# Shaping a minibinder against YbgC

The binder covers an exposed strand edge on the bacterial acyl-CoA thioester hydrolase YbgC, along with a neighbouring helix and loops. Strand 3 of this 79-residue minibinder pairs with that edge, flanked by its helices 1 and 2.

Target sequence: MEQQLDVKVYYEDTDCMGVVYHANYLRFLERARTELLNSLGPSIREWTDRGVIFPIYSVQITFKAPARLGDTLRVYTRAKKTSPFRVTFDQRIERPEDGKLLIEAKVEAVCTDLQGRLREYPDIGLQHGS

Starting binder: QALSFYEVLEKALKQEDLYPGGPDDDRKVKLSVVINAETGEIIYAPKEPPDDDDDDNTITVIIHAVNKEFDEELEKEEQ

The two are predicted to dock like this:
């Protein structure tokens, strides 16, 4: 149920002192959510072709410790349908080298059509494998 | 045009003079931000006291995208 994605920190991710920009963690988290969704069945692209979009409704992010240039980060992601209209992603970022917890996040995504109108989630496969 | 959550987070931290190099000593900050999803306007809520009992210096940011149509339907779920 919990998925992992490893991300390497490059120059483009950091300020001149080699510290990862706060907002850039959102990009790492987004990649991990995309990988999780793609792993469940239809890819994000296939959902889009079907007229189904999963925009973010809310993000709560807690910055506990910084990542730096050259770090490998591990993004953990769990997803749970919390209502007919919402999927909640619980995510964290750790540095495997020292086991340090860097980021905690909770992200709610809604489901819309291509015109941005809210709709109920289809079965996206969160219970696949049974 | 609506701003991305990335841009909103950057603006919110800058508006509060929170340095992007990570948590400073002694500081715990909890910040709530609301975006008008149609206009991209950012509405800063007053700072909240941290609820966290941890020793860590932390910054928490909560961002919600306001859309009247979503909010009406999503409020029904919480009833």
């Amino acid at each position: 149920m919990e998925q992992q994605l490893d991300v390497k920190v490059y120059y483009e991710d950091t300020d001149c002192m080699g510290v990862v920009y706060h907002a850039n963690y959102l990009r790492f988290l987004e990649r991990a959510r995309t990988e999780l969704l793609n792993s469940l069945g239809p890819s994000i692209r296939e959902w889009t072709d079907r007229g189904v979009i999963f925009p973010i409704y809310s993000v709560q992010i807690t910055f506990k410790a910084p990542a730096r240039l050259g770090d490998t980060l591990r993004v953990y992601t769990r997803a749970k349908k919390t209502s007919p209209f919402r999927v909640t992603f619980d995510q964290r970022i750790e540095r495997p080298e020292d086991g340090k917890l860097l980021i905690e996040a909770k992200v709610e995504a809604v489901c819309t059509d291509l015109q941005g109108r809210l709709r109920e989630y289809p079965d996206i496969g969160l219970q696949h494998g049974s | 045009q609506a701003l991305s959550f990335y841009e909103v987070l950057e603006k919110a931290l800058k508006q509060e003079d929170l340095y992007p190099g990570g948590p400073d000593d002694d500081r715990k900050v909890k910040l709530s931000v609301v975006i008008n999803a149609e206009t991209g306007e950012i509405i800063y809520a007053p700072k909240e006291p941290p609820d966290d009992d941890d020793d860590d210096n932390t910054i928490t940011v909560i961002i919600h995208a306001v859309n009247k149509e979503f909010d009406e339907e999503l409020e029904k779920e919480e009833q």

All structures and binding effects described here are computed, not measured. Each round makes substitutions in the baseline, the best binder so far, and they carry forward only where stated.

## Round 1

Is the F70V/E73R variant predicted to bind more tightly or more loosely than the starting baseline?

Result: More tightly, and both substitutions carry forward. In helix 2, the smaller Val70 keeps phenylalanine's contacts with target Tyr57 and Leu118 but gives up Val110 and Thr112. Arg73 leaves target Phe85, still rests against Leu118 and adds a hydrogen bond to its backbone. Binder Glu78 gains a hydrogen bond to target Ser83. These bonds may outweigh the lost packing.

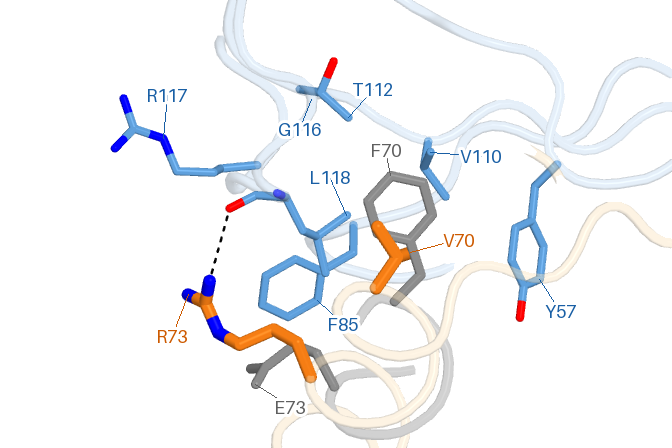
F70V and E73R near target Tyr57 and Leu118, with old side chains gray, new ones orange and target residues blue. Each close-up shows one of several predicted models, with close polar atoms joined by dashes; the discussion ignores those that don't recur across predictions.

## Round 2

How does L9R/I62P compare with the baseline in predicted affinity?

Result: It falls far short, with no reliable placement on the target. Leu9 in helix 1 normally nestles against target Ala23, Leu26 and Phe63, a greasy patch ill suited to arginine's charge. Proline replaces Ile62, which touches target Gln60, and may distort strand 3.

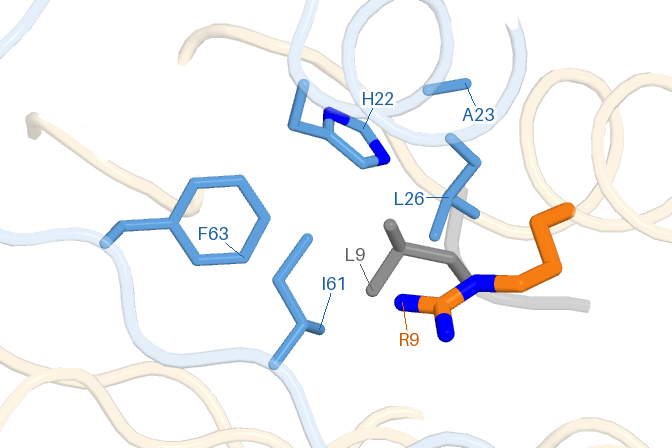
L9R beside target Ala23, Leu26 and Phe63.

## Round 3

Is P23V/D71T/E78D expected to bind less or more avidly?

Result: Much less avidly. In helix 2, Thr71 loses aspartate's hydrogen bond to target Tyr57, while the shorter Asp78 keeps the salt bridge to target Arg86 but no longer reaches Ser83. These losses plausibly matter more than loop residue 23 giving up a glancing contact with target Pro66.

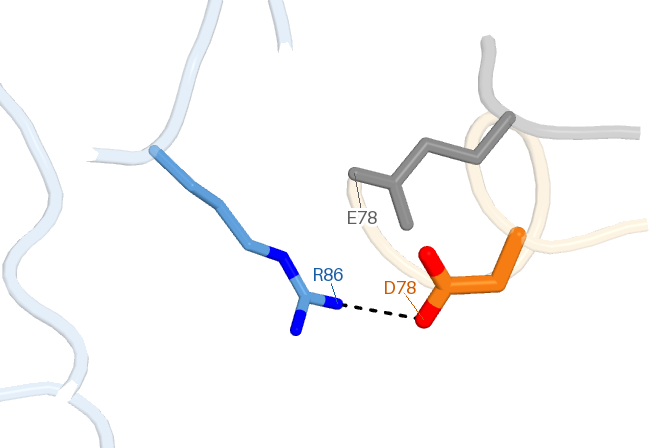
E78D beside target Arg86, with the old binder overlaid on the new pose.

## Round 4

How does Y6F/V61W/R73F affect the computed favourability of binding?

Result: It drops sharply, and the binder's position becomes uncertain. Phe6 removes a hydroxyl from helix 1 near target Asn24 and Arg27, and Phe73 cannot supply arginine's hydrogen bond to target Leu118. Bulky Trp61 may crowd strand 3 where it pairs with target Ile61.

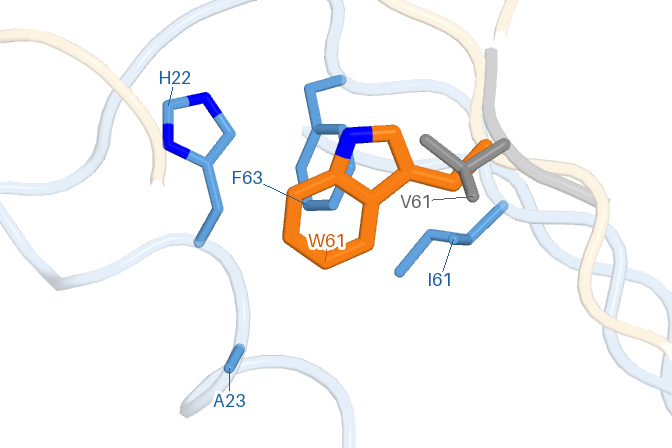
V61W beside target Ile61 and Phe63.

## Round 5

What is the impact of Y6W/H64V on modelled binding strength?

Result: It decreases greatly, and no trustworthy complex emerges. Tryptophan may be too large for the site where binder Tyr6 meets target Ala23, Asn24 and Arg27. In strand 3, valine replaces a polar ring lying against target Ser58, so either substitution could be responsible.

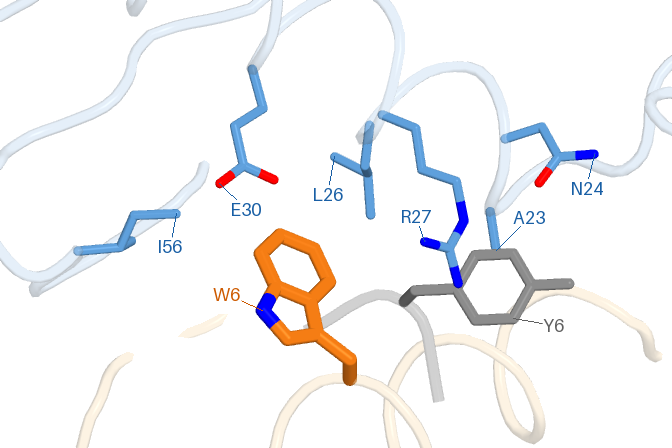
Y6W near target Ala23, Asn24 and Arg27.

## Round 6

Would E10Y/E77F be predicted to bind more weakly or more strongly?

Result: More weakly. Tyr10 in helix 1 only grazes target Ala23, which glutamate packs against, and Phe77 in helix 2 merely keeps the contact with target Phe85. Binder Asp71 loses its packing against target Tyr57, and binder Arg73 lies near target Arg117, where like charges may repel.

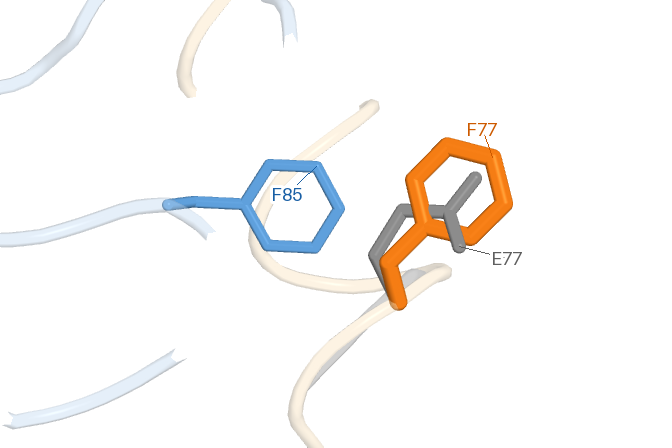
E77F beside target Phe85.

## Round 7

Does the modelled I63M/R73V variant bind more tightly or more loosely?

Result: More loosely. Met63 preserves strand 3's backbone bond to target Val59 and adds packing there. Val73 touches target Phe85 and Leu118 but loses the hydrogen bond to the latter, a possible cost. Meanwhile, binder Glu77 takes over target Ser83 from binder Glu78 and forms a salt bridge with target Arg86.

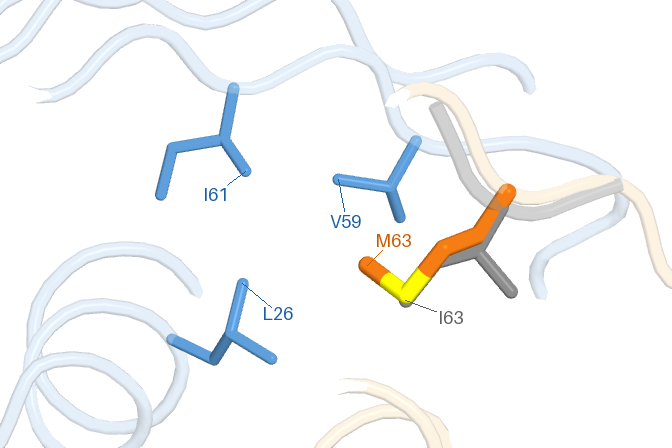
I63M near target Leu26, Val59 and Ile61.

## Round 8

Where does I63W/H64I stand against the baseline in expected affinity?

Result: Far below it, without a dependable binding geometry. In the baseline, these strand 3 positions pair with target Val59 and touch Ser58. Tryptophan's bulk may pry the strands apart, while isoleucine, like valine earlier, puts a branched, nonpolar group at position 64.

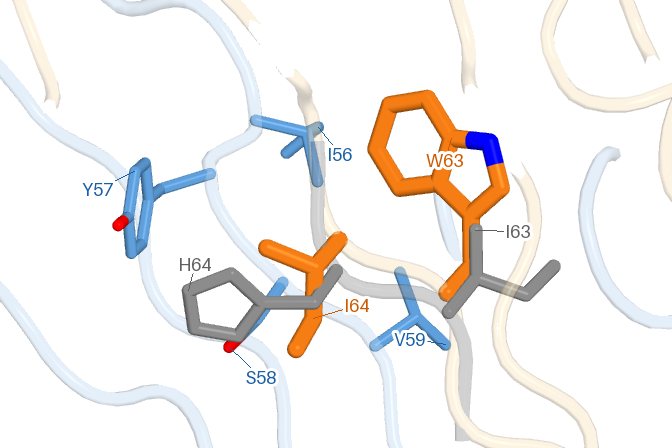
I63W and H64I along target Tyr57, Ser58 and Val59.

## Round 9

Is L9V/L13N/D71S predicted to bind less or more avidly?

Result: Far less avidly, and its new contacts cannot be assigned reliably. Valine shortens helix 1's reach toward target Leu26 and Phe63, polar asparagine replaces the leucine against target His22, and serine may miss target Tyr57. Both binder helices probably lose support.

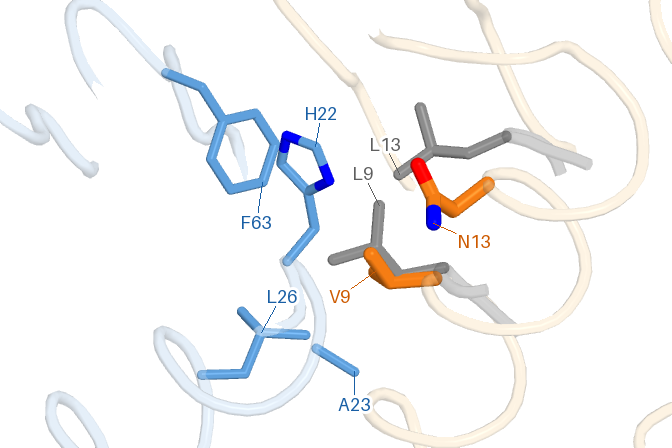
L9V and L13N near target His22, Leu26 and Phe63.

## Round 10

What happens to the computed favourability of binding with E10Q/L13N?

Result: It falls steeply. Gln10 and Asn13 only brush target Ala23 and His22, respectively, where their predecessors pack. New hydrogen bonds from binder Tyr6 to target Asn24 and binder Leu18 to target His22 apparently cannot replace that close fit along helix 1.

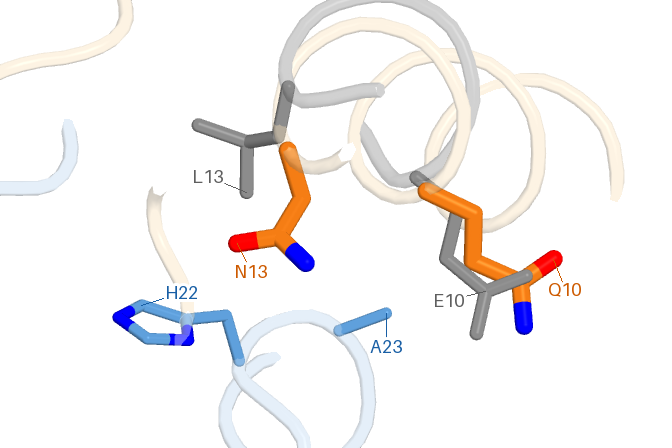
L13N and E10Q beside target His22 and Ala23.

## Round 11

How does Y6N/L9H/I59L alter predicted binding strength?

Result: It decreases greatly, leaving no convincing bound arrangement. Asn6 removes the ring against target Arg27, and His9 brings polarity to the patch around target Leu26. Leu59 reshapes the strand 3 side chain against target Phe63. Together they probably disrupt hydrophobic packing.

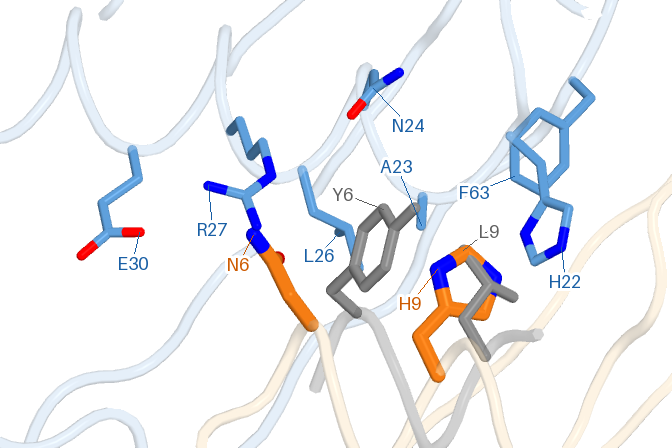
L9H and Y6N near target Leu26, Arg27 and Phe63.

## Round 12

Would the modelled binding of P23V/P46S/T58S be weaker or stronger?

Result: Stronger, and all three substitutions join the baseline. In the loops, Val23 loses a faint contact with target Pro66, and Ser58 exchanges packing against target Lys64 for light touches on Thr62 and Phe63. Position 46 in strand 2 has no lasting target contact before or after. The contacts do not explain the gain.

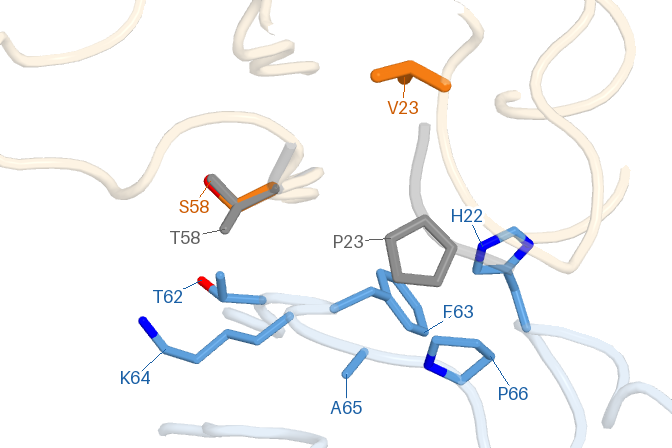
T58S and P23V near target Thr62, Lys64 and Pro66.

## Round 13

Is P20H/G21T expected to bind more tightly or more loosely?

Result: Neither; it binds about as well in the prediction. His20 loses proline's packing against target Val19 and Tyr21, and Thr21 loses glycine's marginal contacts with target Val19 and Pro66. These loop contacts seem dispensable in this baseline, which stays unchanged.

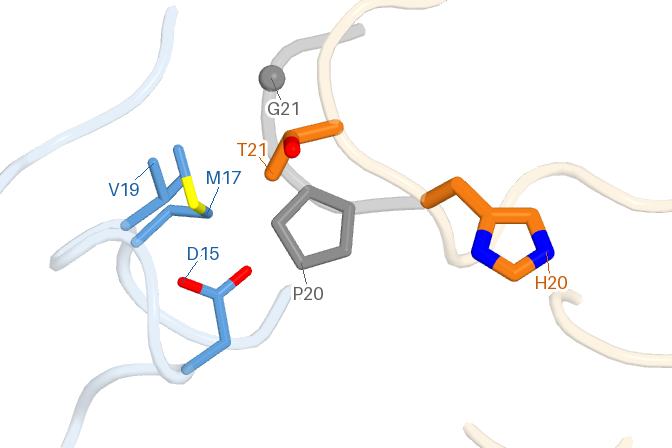
P20H and G21T near target Asp15, Met17 and Val19, with the old binder overlaid on the new pose.

## Round 14

How does A2M/L3K/E10D compare with the baseline in computed affinity?

Result: It matches closely and is not retained. Ahead of helix 1, Met2 gains packing against target Glu30 and Ile56, while Lys3 loses a slight touch on Arg27. The shorter Asp10 scarcely reaches target Ala23, but binder Tyr6 gains a hydrogen bond to target Glu30. Gains and losses may cancel.

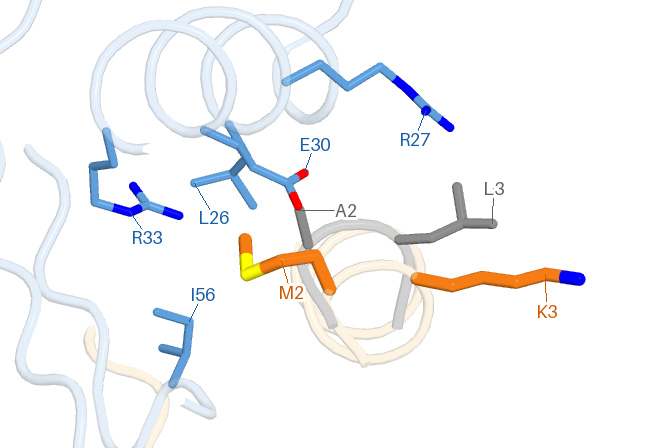
A2M and L3K near target Arg27, Glu30 and Ile56.

## Round 15

Does the modelled A2M/H64K variant bind less or more avidly?

Result: More avidly, and both substitutions carry forward. Met2 skims target Ile56, where alanine has no stable contact. Position 64 shifts from target Ser58 to Tyr57, whose ring may suit lysine's long hydrocarbon stem, while binder Pro20 loses its packing against target Val19. A2M also appears in the neutral round 14, which hints at a role for Lys64 without isolating it.

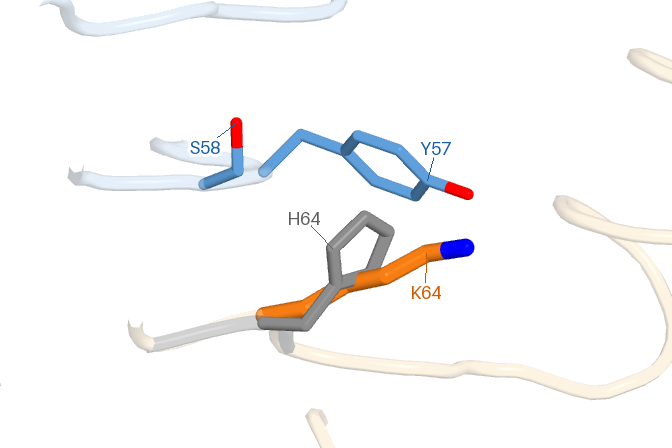
H64K beside target Tyr57 and Ser58.

## Round 16

How is the predicted favourability of binding affected by G21N/N57M/V61G?

Result: It goes far down, with no well-defined docking. Loop residues Gly21 and Asn57 make only faint target contacts in the baseline, whereas Val61 pairs with target Ile61. Glycine can form the same backbone bonds, but its flexibility may destabilize strand 3.

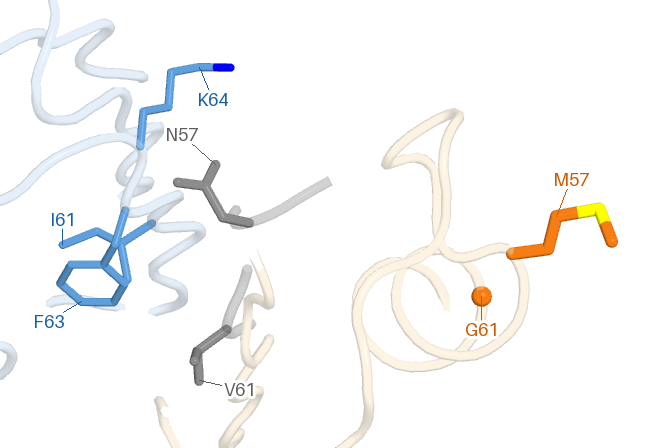
V61G and N57M near target Ile61, Phe63 and Lys64, with the variant overlaid on the earlier design's pose.

## Round 17

What does L9H/P20S do to expected binding strength?

Result: It decreases greatly. His9 still meets target Leu26 and Phe63 but loses Ala23, and its polar ring probably suits the patch poorly. Ser20 loses proline's packing against target Asp15 and Tyr21, along with backbone hydrogen bonding to His22 that the round 13 baseline lacks. Binder Glu78 also stops packing against target Ser83.

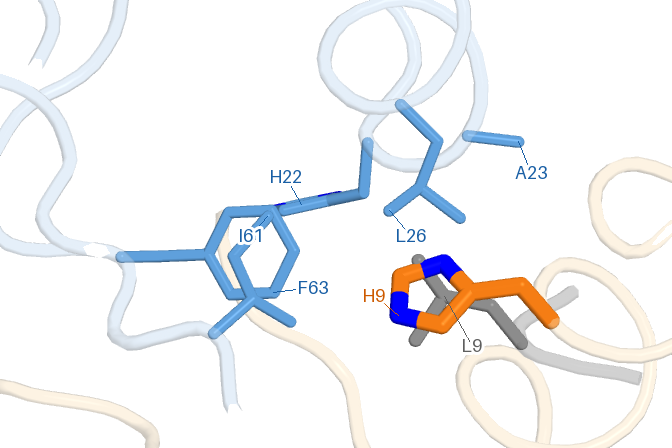
L9H beside target Ala23, Leu26 and Phe63.

## The final design

The best design is the baseline from round 15, carrying A2M, P23V, P46S, T58S, H64K, F70V and E73R. It is predicted to bind far better than the start, with a confidently modelled interface.

Final binder: QMLSFYEVLEKALKQEDLYPGGVDDDRKVKLSVVINAETGEIIYASKEPPDDDDDDNSITVIIKAVNKEVDERLEKEEQ

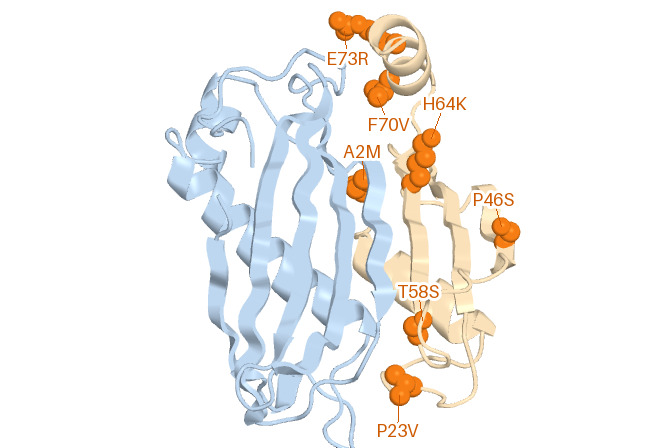
The final complex, with the target pale blue, the binder pale orange and side chains that differ from the start as orange spheres.

## What YbgC wants from a binder

Because substitutions come in groups, preferences at single positions are inferences. The predictions favour a regular strand whose positions 59, 61, 63 and 65 pair with target Phe63, Ile61, Val59 and Tyr57. They favour keeping its valine and isoleucines, with lysine at 64, and avoiding proline, glycine or tryptophan in its middle.

In helix 1, they favour Leu9 against target Ala23, Leu26 and Phe63, supported by Phe5, Tyr6 and Leu13. Every variant with a smaller, polar or charged residue at 9, a replacement for Tyr6, or asparagine at 13 fares far worse.

In helix 2, they favour polar anchors around hydrophobic Leu74: Asp71 for target Tyr57, Arg73 for the backbone of target Leu118, and Glu78, long enough to reach both target Ser83 and Arg86. Valine suffices at position 70, but variants that shorten these anchors or make them nonpolar are predicted to bind less well.